Minibinder substitutions against a Rhodothermales SecDF P1 head subdomain

A loop tyrosine, set between an alanine and a methionine, marks this site on a SecDF P1 head subdomain-containing protein from Rhodothermales. Beside it lie largely nonpolar strands bordered by acidic residues. Every effect described here rests on a computed assessment of a predicted structure, and nothing was measured.

Target sequence: MPDPAPPPSPDVAPPTDVVLAGEGLVVTVGTESLRLGADAVRAVERIEDAYMGPTLAVVLTDAAAERFAEMTGANVGKQVVVTLDGGVLIALTVQGRITDGQLPVPVGPGGPEDLERRVREAVVAR

Starting binder sequence: QVFVIDDEDAIIMLKYLIAEARELIERQRRGERGLERDIRHVDIRLKWVLNIGGSPENPEIQRLAREVERLLEELRRQ

Predicted complex (target, then binder):
């Protein structure tokens, strides 16, 4: 059974911002993204959560926390998606505007054994 | 391994937090000190559930969250 030829389509170059969204640790809510690097992250604390396992509490700077609150407040009912180098780590539903300036990033078990190291490197990157 | 947290997951997470907070209270009653980090971790994890967990209008989630808060208040009085 021969495949029908696909209709001609214009070549679409990847958007420049796709490269930025693919590098490092990024939180995306709706169409808005925030890179979780040295300018956005004040602290990281490892917490053993009984449900999620080893999880990093990523504590934001005041400026990043304000941006995150705006992103989540505008997008209630949509997902908060955290990616590392383009790979999804967690996707959660926004229940309301998030104002406490921190978010979870699970780093195991069942992930690559160097995942926590990679996340810790990403949050200090400029 | 994407985590998707619905109301049933949130209820499970809150029940873990209640059990852990009650264990911390028992440890304090036995005279153990230096539990401030563990108490702070329960508080942080409660906030995760409330921000990204199940429906805030769910009465079971509300009830369990209030119990975690009550236990945290008890822990902090020491």
């Amino acid at each position: 059974m021969p495949d029908p030829a696909p209709p001609p389509s214009p070549d679409v170059a990847p958007p420049t911002d796709v490269v930025l969204a693919g590098e490092g640790l990024v939180v995306t809510v709706g169409t808005e993204s925030l890179r979780l690097g040295a300018d956005a992250v004040r602290a990281v604390e490892r917490i053993e959560d009984a449900y999620m396992g080893p999880t990093l509490a990523v504590v934001l700077t005041d400026a990043a926390a304000e941006r995150f609150a705006e992103m989540t407040g505008a997008n209630v009912g949509k997902q908060v998606v955290v990616t590392l180098d383009g790979g999804v780590l967690i996707a959660l539903t926004v229940q309301g505007r998030i104002t406490d300036g921190q978010l979870p990033v699970p780093v195991g078990p069942g992930g690559p054994e160097d995942l926590e190291r990679r996340v810790r490197e990403a949050v200090v990157a400029r | 391994q994407v985590f998707v947290i619905d109301d049933e997951d949130a209820i499970i997470m809150l029940k873990y937090l209640i059990a852990e907070a009650r264990e911390l209270i028992e440890r304090q009653r036995r005279g153990e000190r230096g539990l401030e980090r563990d108490i702070r971790h329960v508080d942080i994890r409660l906030k995760w559930v409330l921000n990204i967990g199940g429906s805030p209008e769910n009465p079971e989630i509300q009830r369990l969250a209030r119990e975690v808060e009550r236990l945290l208040e008890e822990l902090r009085r020491q």

In the 78-residue starting binder, helix 1 surrounded target Tyr51 with Asp9, Ile12, Met13 and Tyr16. On helix 2, Arg37 and Arg40 formed salt bridges with target Glu45, and Arg45 with target Asp49, while Trp48 lay against target Ile47, Met52, Thr55, Ala57 and Pro104. Each mutant was built on and compared with the running best, initially this design.

1. I12A/N51H gave a predicted loss and was dropped. Binder Ala12 still touched target Tyr51, with a smaller side chain. In helix 2, Asn51 had hydrogen-bonded to target Asp100 and, backbone to backbone, to Gln95. His51 rested against target Ile98 and Asp100 but made neither bond. Either the thinner packing or the missing bonds could have been responsible.

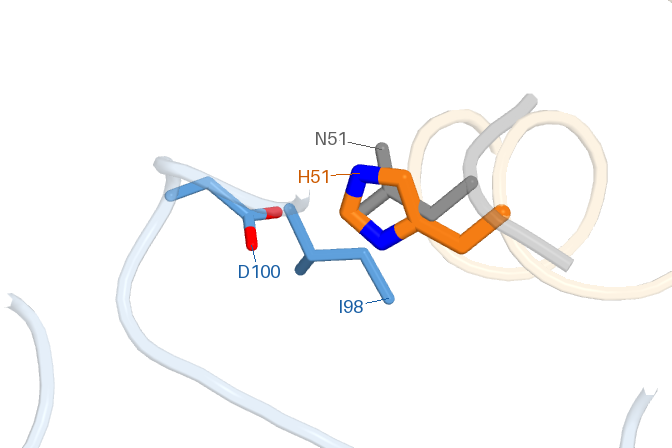
N51H beside target Ile98 and Asp100, with the old side chain in gray, the new one in orange and target residues in blue. Throughout, dashed lines are the polar contacts of just the one model drawn; the discussion ignores those that don't recur across predictions.

2. F3Y/R45I also brought a predicted loss and was set aside. In the binder's N-terminal loop, Tyr3 reproduced the contacts of Phe3 with target Met52, Ile90, Ala91 and Pro106. Ile45 in helix 2 still met target Ile47 and Asp49 but could not replace the arginine's salt bridge, and binder His41 stopped packing against target Glu45. Removing a positive charge from this acidic edge was a plausible cause.

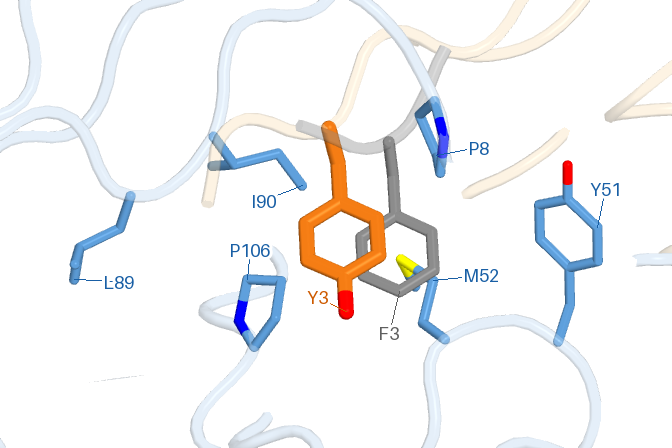
F3Y among target Tyr51, Met52, Ile90 and Pro106.

3. I5F/I52F left the prediction essentially level, so the starting design stayed. Binder Phe5 added target Tyr51 and Met52 to the isoleucine's contact with Leu92. Near the end of helix 2, Ile52 had touched target Leu92 and Pro104, and Phe52 also reached Val80 and Ile98. Binder Pro56 left target Gln95. The wider nonpolar contact brought no net benefit.

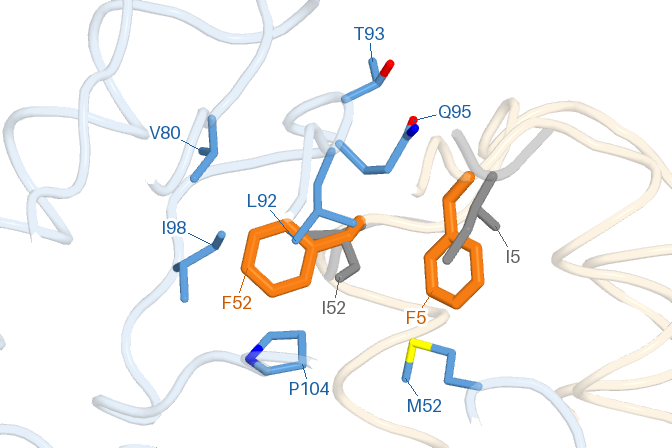
I52F and I5F with target Met52, Val80, Leu92, Ile98 and Pro104.

4. E20D/N51M made little predicted difference and was not kept. Glu20 in helix 1 had only grazed target Ala50, and the shorter Asp20 found no stable partner. Binder Met51 gave up the asparagine's hydrogen bonds but lay against target Ile98 and Leu103, while binder Ile5 left target Leu92. Nonpolar packing may have compensated for the bonds.

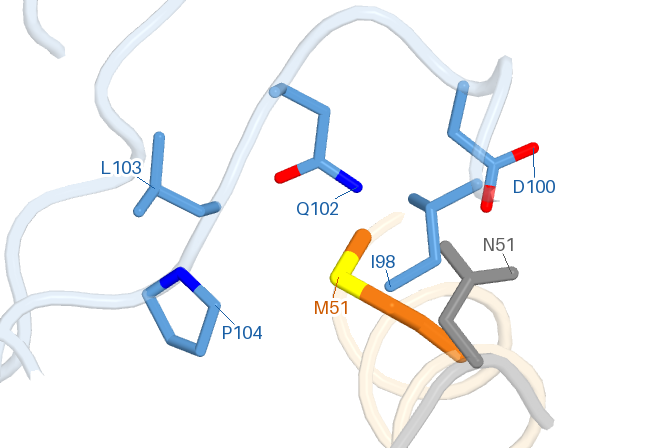
N51M near target Ile98, Asp100 and Leu103.

5. I44L/K47E produced a predicted loss and was discarded. In helix 2, Leu44 retained the isoleucine's contact with target Ile47 and added Gln102. Binder Lys47 had been at the fringe of target Asp100 and Gln102, and Glu47 put a negative charge close to that aspartate. Repulsion was a likely contributor, although the leucine was not tested separately.

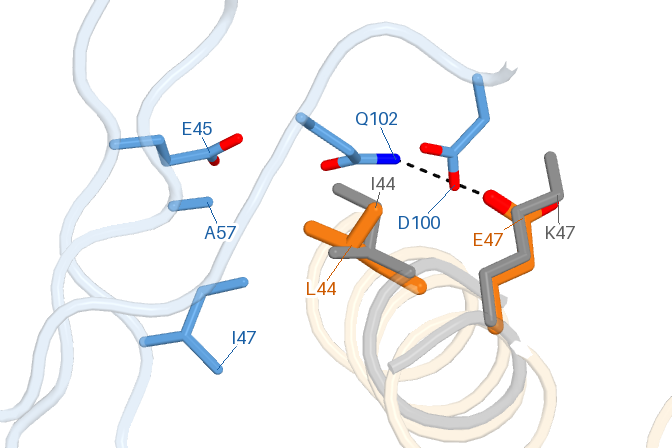
I44L and K47E with target Ile47, Asp100 and Gln102.

6. Y16N/I52F came out about even in the prediction and was not adopted. Binder Tyr16 had covered target Ala50 and Tyr51, whereas Asn16 merely brushed Ala50. Binder Phe52 again extended to target Val80 and Ile98, and the backbone bond from binder Phe3 to target Ala91 disappeared. Better packing in one place may have offset poorer packing in another.

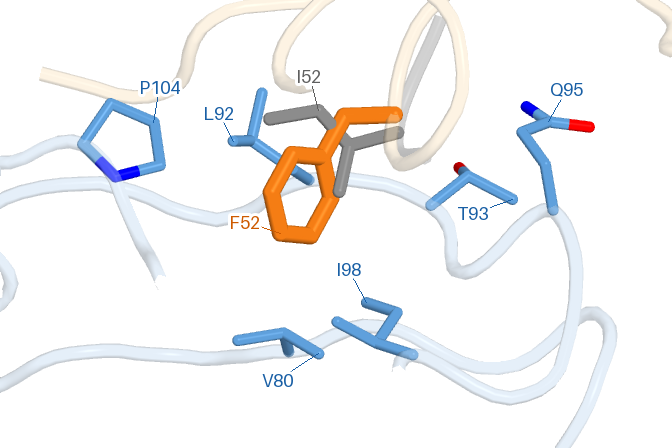
I52F among target Val80, Leu92, Ile98 and Pro104.

7. F3K/G53M yielded a predicted gain and became the running best. Binder Lys3 surrendered the phenylalanine's packing and only skimmed target Tyr51 and Ala91, but its neighbours Val4 and Ile5 picked up target Ala91 and Ile90. At the end of helix 2, Met53 kept the glycine's backbone bond to target Gln95 and added packing against target Met52 and Pro104. Binder Ile52 traded target Pro104 for Leu103, and binder Asn51 lost its Gln95 bond and Ile98 contact. The methionine's extra nonpolar surface may have helped, but the rearranged N-terminal loop could also have contributed.

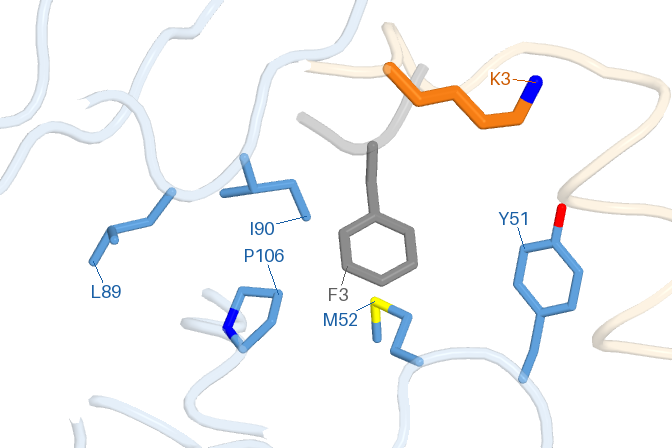
F3K near target Tyr51, Met52, Ile90 and Pro106.

8. I52L/M53G showed no appreciable predicted change, and mutant 7 remained the running best. Binder Leu52 kept target Leu92 and Ile98, exchanging Leu103 for Val80 and Pro104. Gly53 lacked the methionine's packing but still bonded to target Gln95. Binder Val4 and Ile5 lost contacts, while Met13, Lys47 and Asn51 gained some. The methionine was therefore dispensable in this combination.

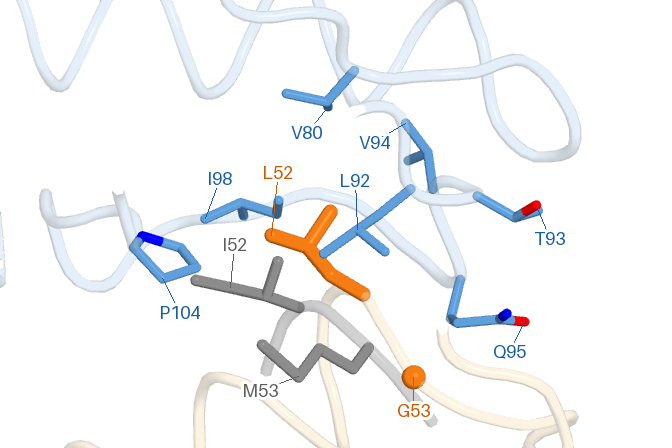
I52L and M53G with target Val80, Leu92, Gln95, Ile98 and Pro104.

9. R45K/P56F suffered a large predicted loss and was rejected. Binder Lys45 preserved the arginine's packing and its salt bridge with target Asp49, adding a bond to the backbone of target Glu48. In the loop after helix 2, Phe56 lay against target Gln95, which the proline had scarcely reached. Binder Ile52 left target Leu103 and Met53 left Pro104, but other contacts formed, so the contacts did not explain so large a drop. The proline's rigidity may have mattered.

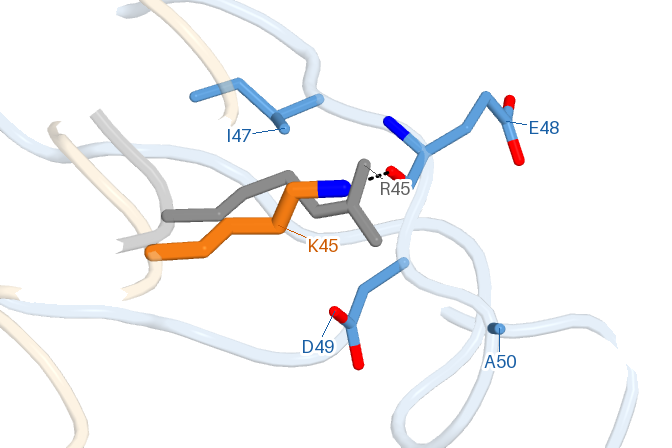
R45K beside target Ile47, Glu48 and Asp49.

10. I44V/I52F delivered a predicted gain and replaced mutant 7 as the running best. Binder Val44 touched target Ile47 as the isoleucine had. Phe52 kept target Leu92, Ile98 and Leu103, added Phe68, Val80 and Pro104, and formed a backbone bond with Thr93. Binder Asn51 recovered target Gln95 and Ile98, and Met53 reached Leu92, although Val4 and Ile5 lost contacts. The aromatic ring appeared to fill this nonpolar pocket more completely. Since mutants 3 and 6 also carried it without a gain, any benefit probably depended on the accompanying substitutions.

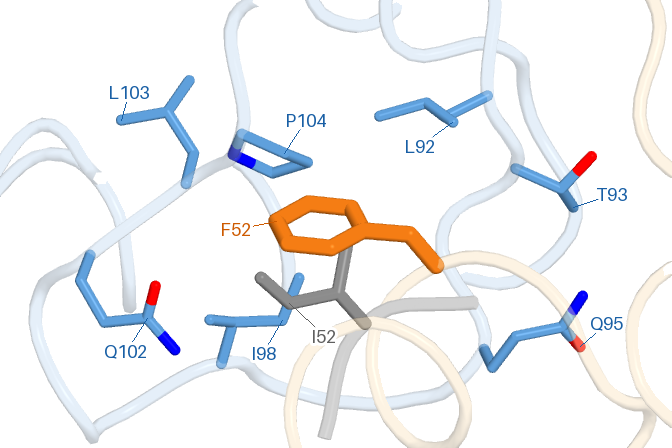
I52F with target Leu92, Thr93, Ile98, Leu103 and Pro104.

11. H41N/G54P led to a large predicted loss and was dropped. In helix 2, Asn41 still touched target Ile47 but lacked the histidine's hydrogen bond and packing with Glu45. Binder Pro54, like the glycine, hardly met target Gln95. Binder Phe52 lost target Phe68, Leu103 and the Thr93 bond. Proline may have constrained the turn out of the helix, compounding the loss at Glu45.

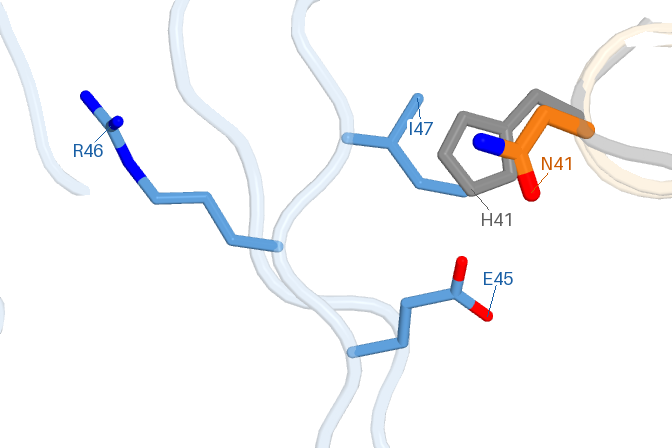
H41N beside target Glu45, Arg46 and Ile47.

12. K3R/F52W was set aside after a large predicted loss. Binder Arg3 packed against and hydrogen-bonded to target Tyr51, where the lysine had made only glancing contacts with Ile90 and Ala91. Trp52 kept most of the phenylalanine's partners but lost target Leu103 and the Thr93 bond. Binder Met53 also came away from target Met52, Leu92 and Gln95, suggesting that the bulkier ring displaced the end of the helix.

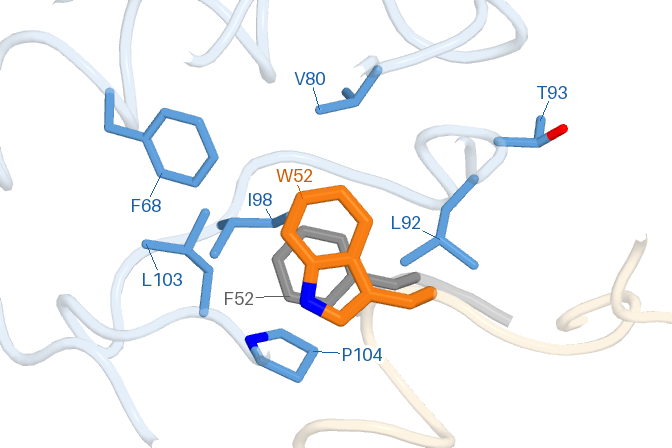
F52W among target Phe68, Val80, Leu92, Ile98, Leu103 and Pro104.

13. M53T/G54Q resulted in a predicted loss and was not kept. Binder Thr53 held the backbone bond to target Gln95 but lost the methionine's packing on target Met52 and Leu92. Gln54 stayed as peripheral as the glycine. Binder Phe52 no longer reached target Phe68 or bonded to Thr93, so one or both substitutions may have unsettled its seating.

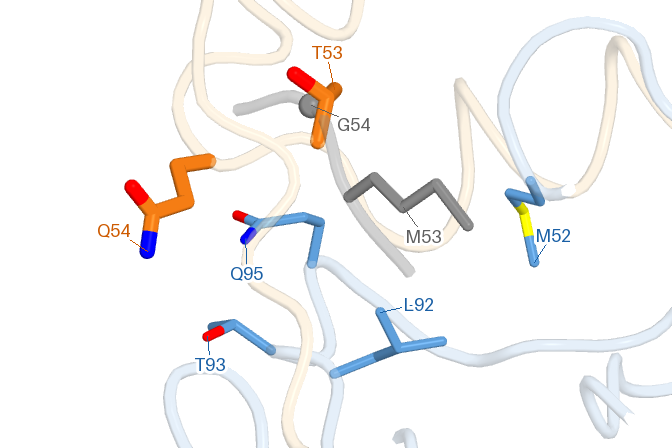
M53T and G54Q near target Met52, Leu92, Thr93 and Gln95.

14. D9E/V44A caused a large predicted loss and was discarded. Binder Glu9 kept the aspartate's hydrogen bond and packing with target Tyr51. Ala44 gained a backbone hydrogen bond to target Gln102 but lost the valine's contact with Ile47. Further along helix 2, the bonds to target Thr93 and Gln95 from Phe52 and Met53 broke. Alanine may have been too small to support the helix against the strand.

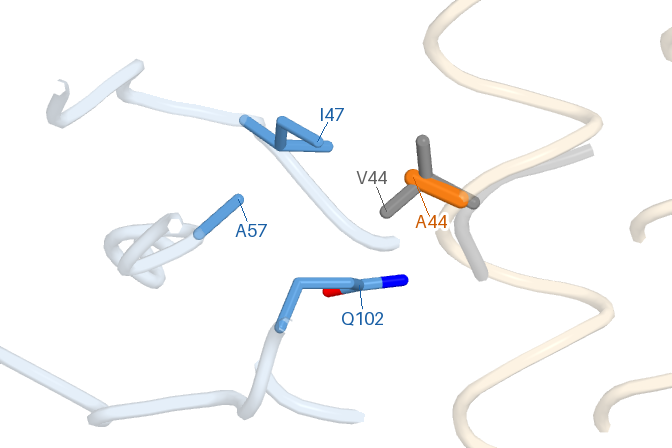
V44A with target Ile47, Ala57 and Gln102.

15. F52I/M53G, which restored two starting residues, showed a large predicted loss and was rejected. Binder Ile52 retained only target Leu92 and Pro104 from the phenylalanine's pocket and made no Thr93 bond. Gly53 kept the bond to target Gln95 but none of the methionine's packing. The pair evidently mattered in this background, probably for its nonpolar bulk, though the individual shares were unresolved.

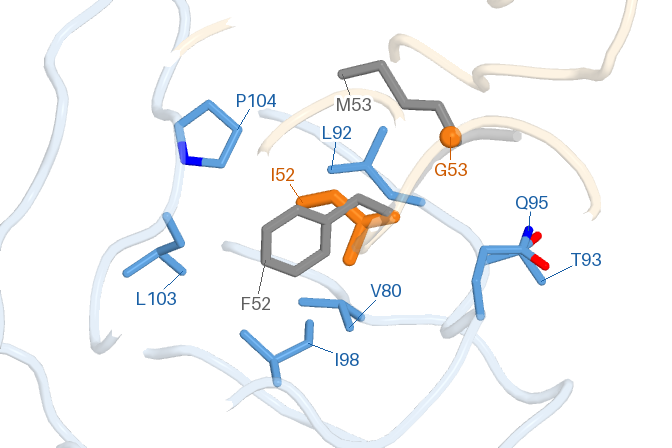
F52I and M53G with target Val80, Leu92, Gln95, Ile98, Leu103 and Pro104.

16. I12L/K47I gave a predicted loss and was not adopted. Binder Leu12 met target Tyr51 much as the isoleucine had. Binder Lys47 had rested against target Asp100, whereas Ile47 only grazed Asp100 and Gln102, and binder Met53 lost its bond to target Gln95. As in mutant 5, removing a positive charge near the aspartate may have been costly.

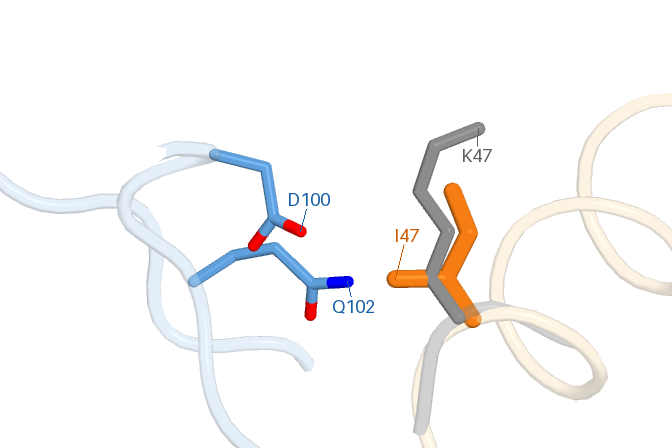
K47I near target Asp100 and Gln102.

Mutant 10 was the best design overall, carrying F3K/I44V/I52F/G53M. It showed a predicted gain over the start, and its interface was modelled with confidence.

Final binder sequence: QVKVIDDEDAIIMLKYLIAEARELIERQRRGERGLERDIRHVDVRLKWVLNFMGSPENPEIQRLAREVERLLEELRRQ

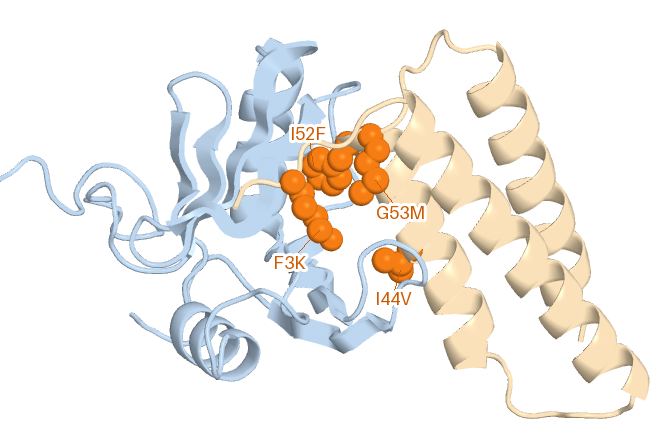
The final complex, with the target in pale blue, the binder in pale orange and side chains that differ from the start as orange spheres.

The predictions favored a binder anchored by nonpolar side chains on helix 2, although paired substitutions make each positional preference an inference. Phe52 occupied the pocket of target Phe68, Val80, Leu92, Ile98, Leu103 and Pro104, with Met53 alongside and Val44 against target Ile47. Binder Trp48 and the helix 1 residues around target Tyr51 supplied the other main packing, though Trp48 was never varied. The target's acidic rim appeared to suit basic or hydrogen-bonding partners: binder Arg37, Arg40 and His41 at Glu45, Arg45 at Asp49, and Lys47 and Asn51 at Asp100. The predictions argued against tryptophan at binder position 52, shrinking positions 52 and 53 together to isoleucine and glycine, alanine at 44, and removing the positive charge at 45 or 47. They also favored leaving binder Gly54 and Pro56 intact, since every mutant that altered this loop fared worse.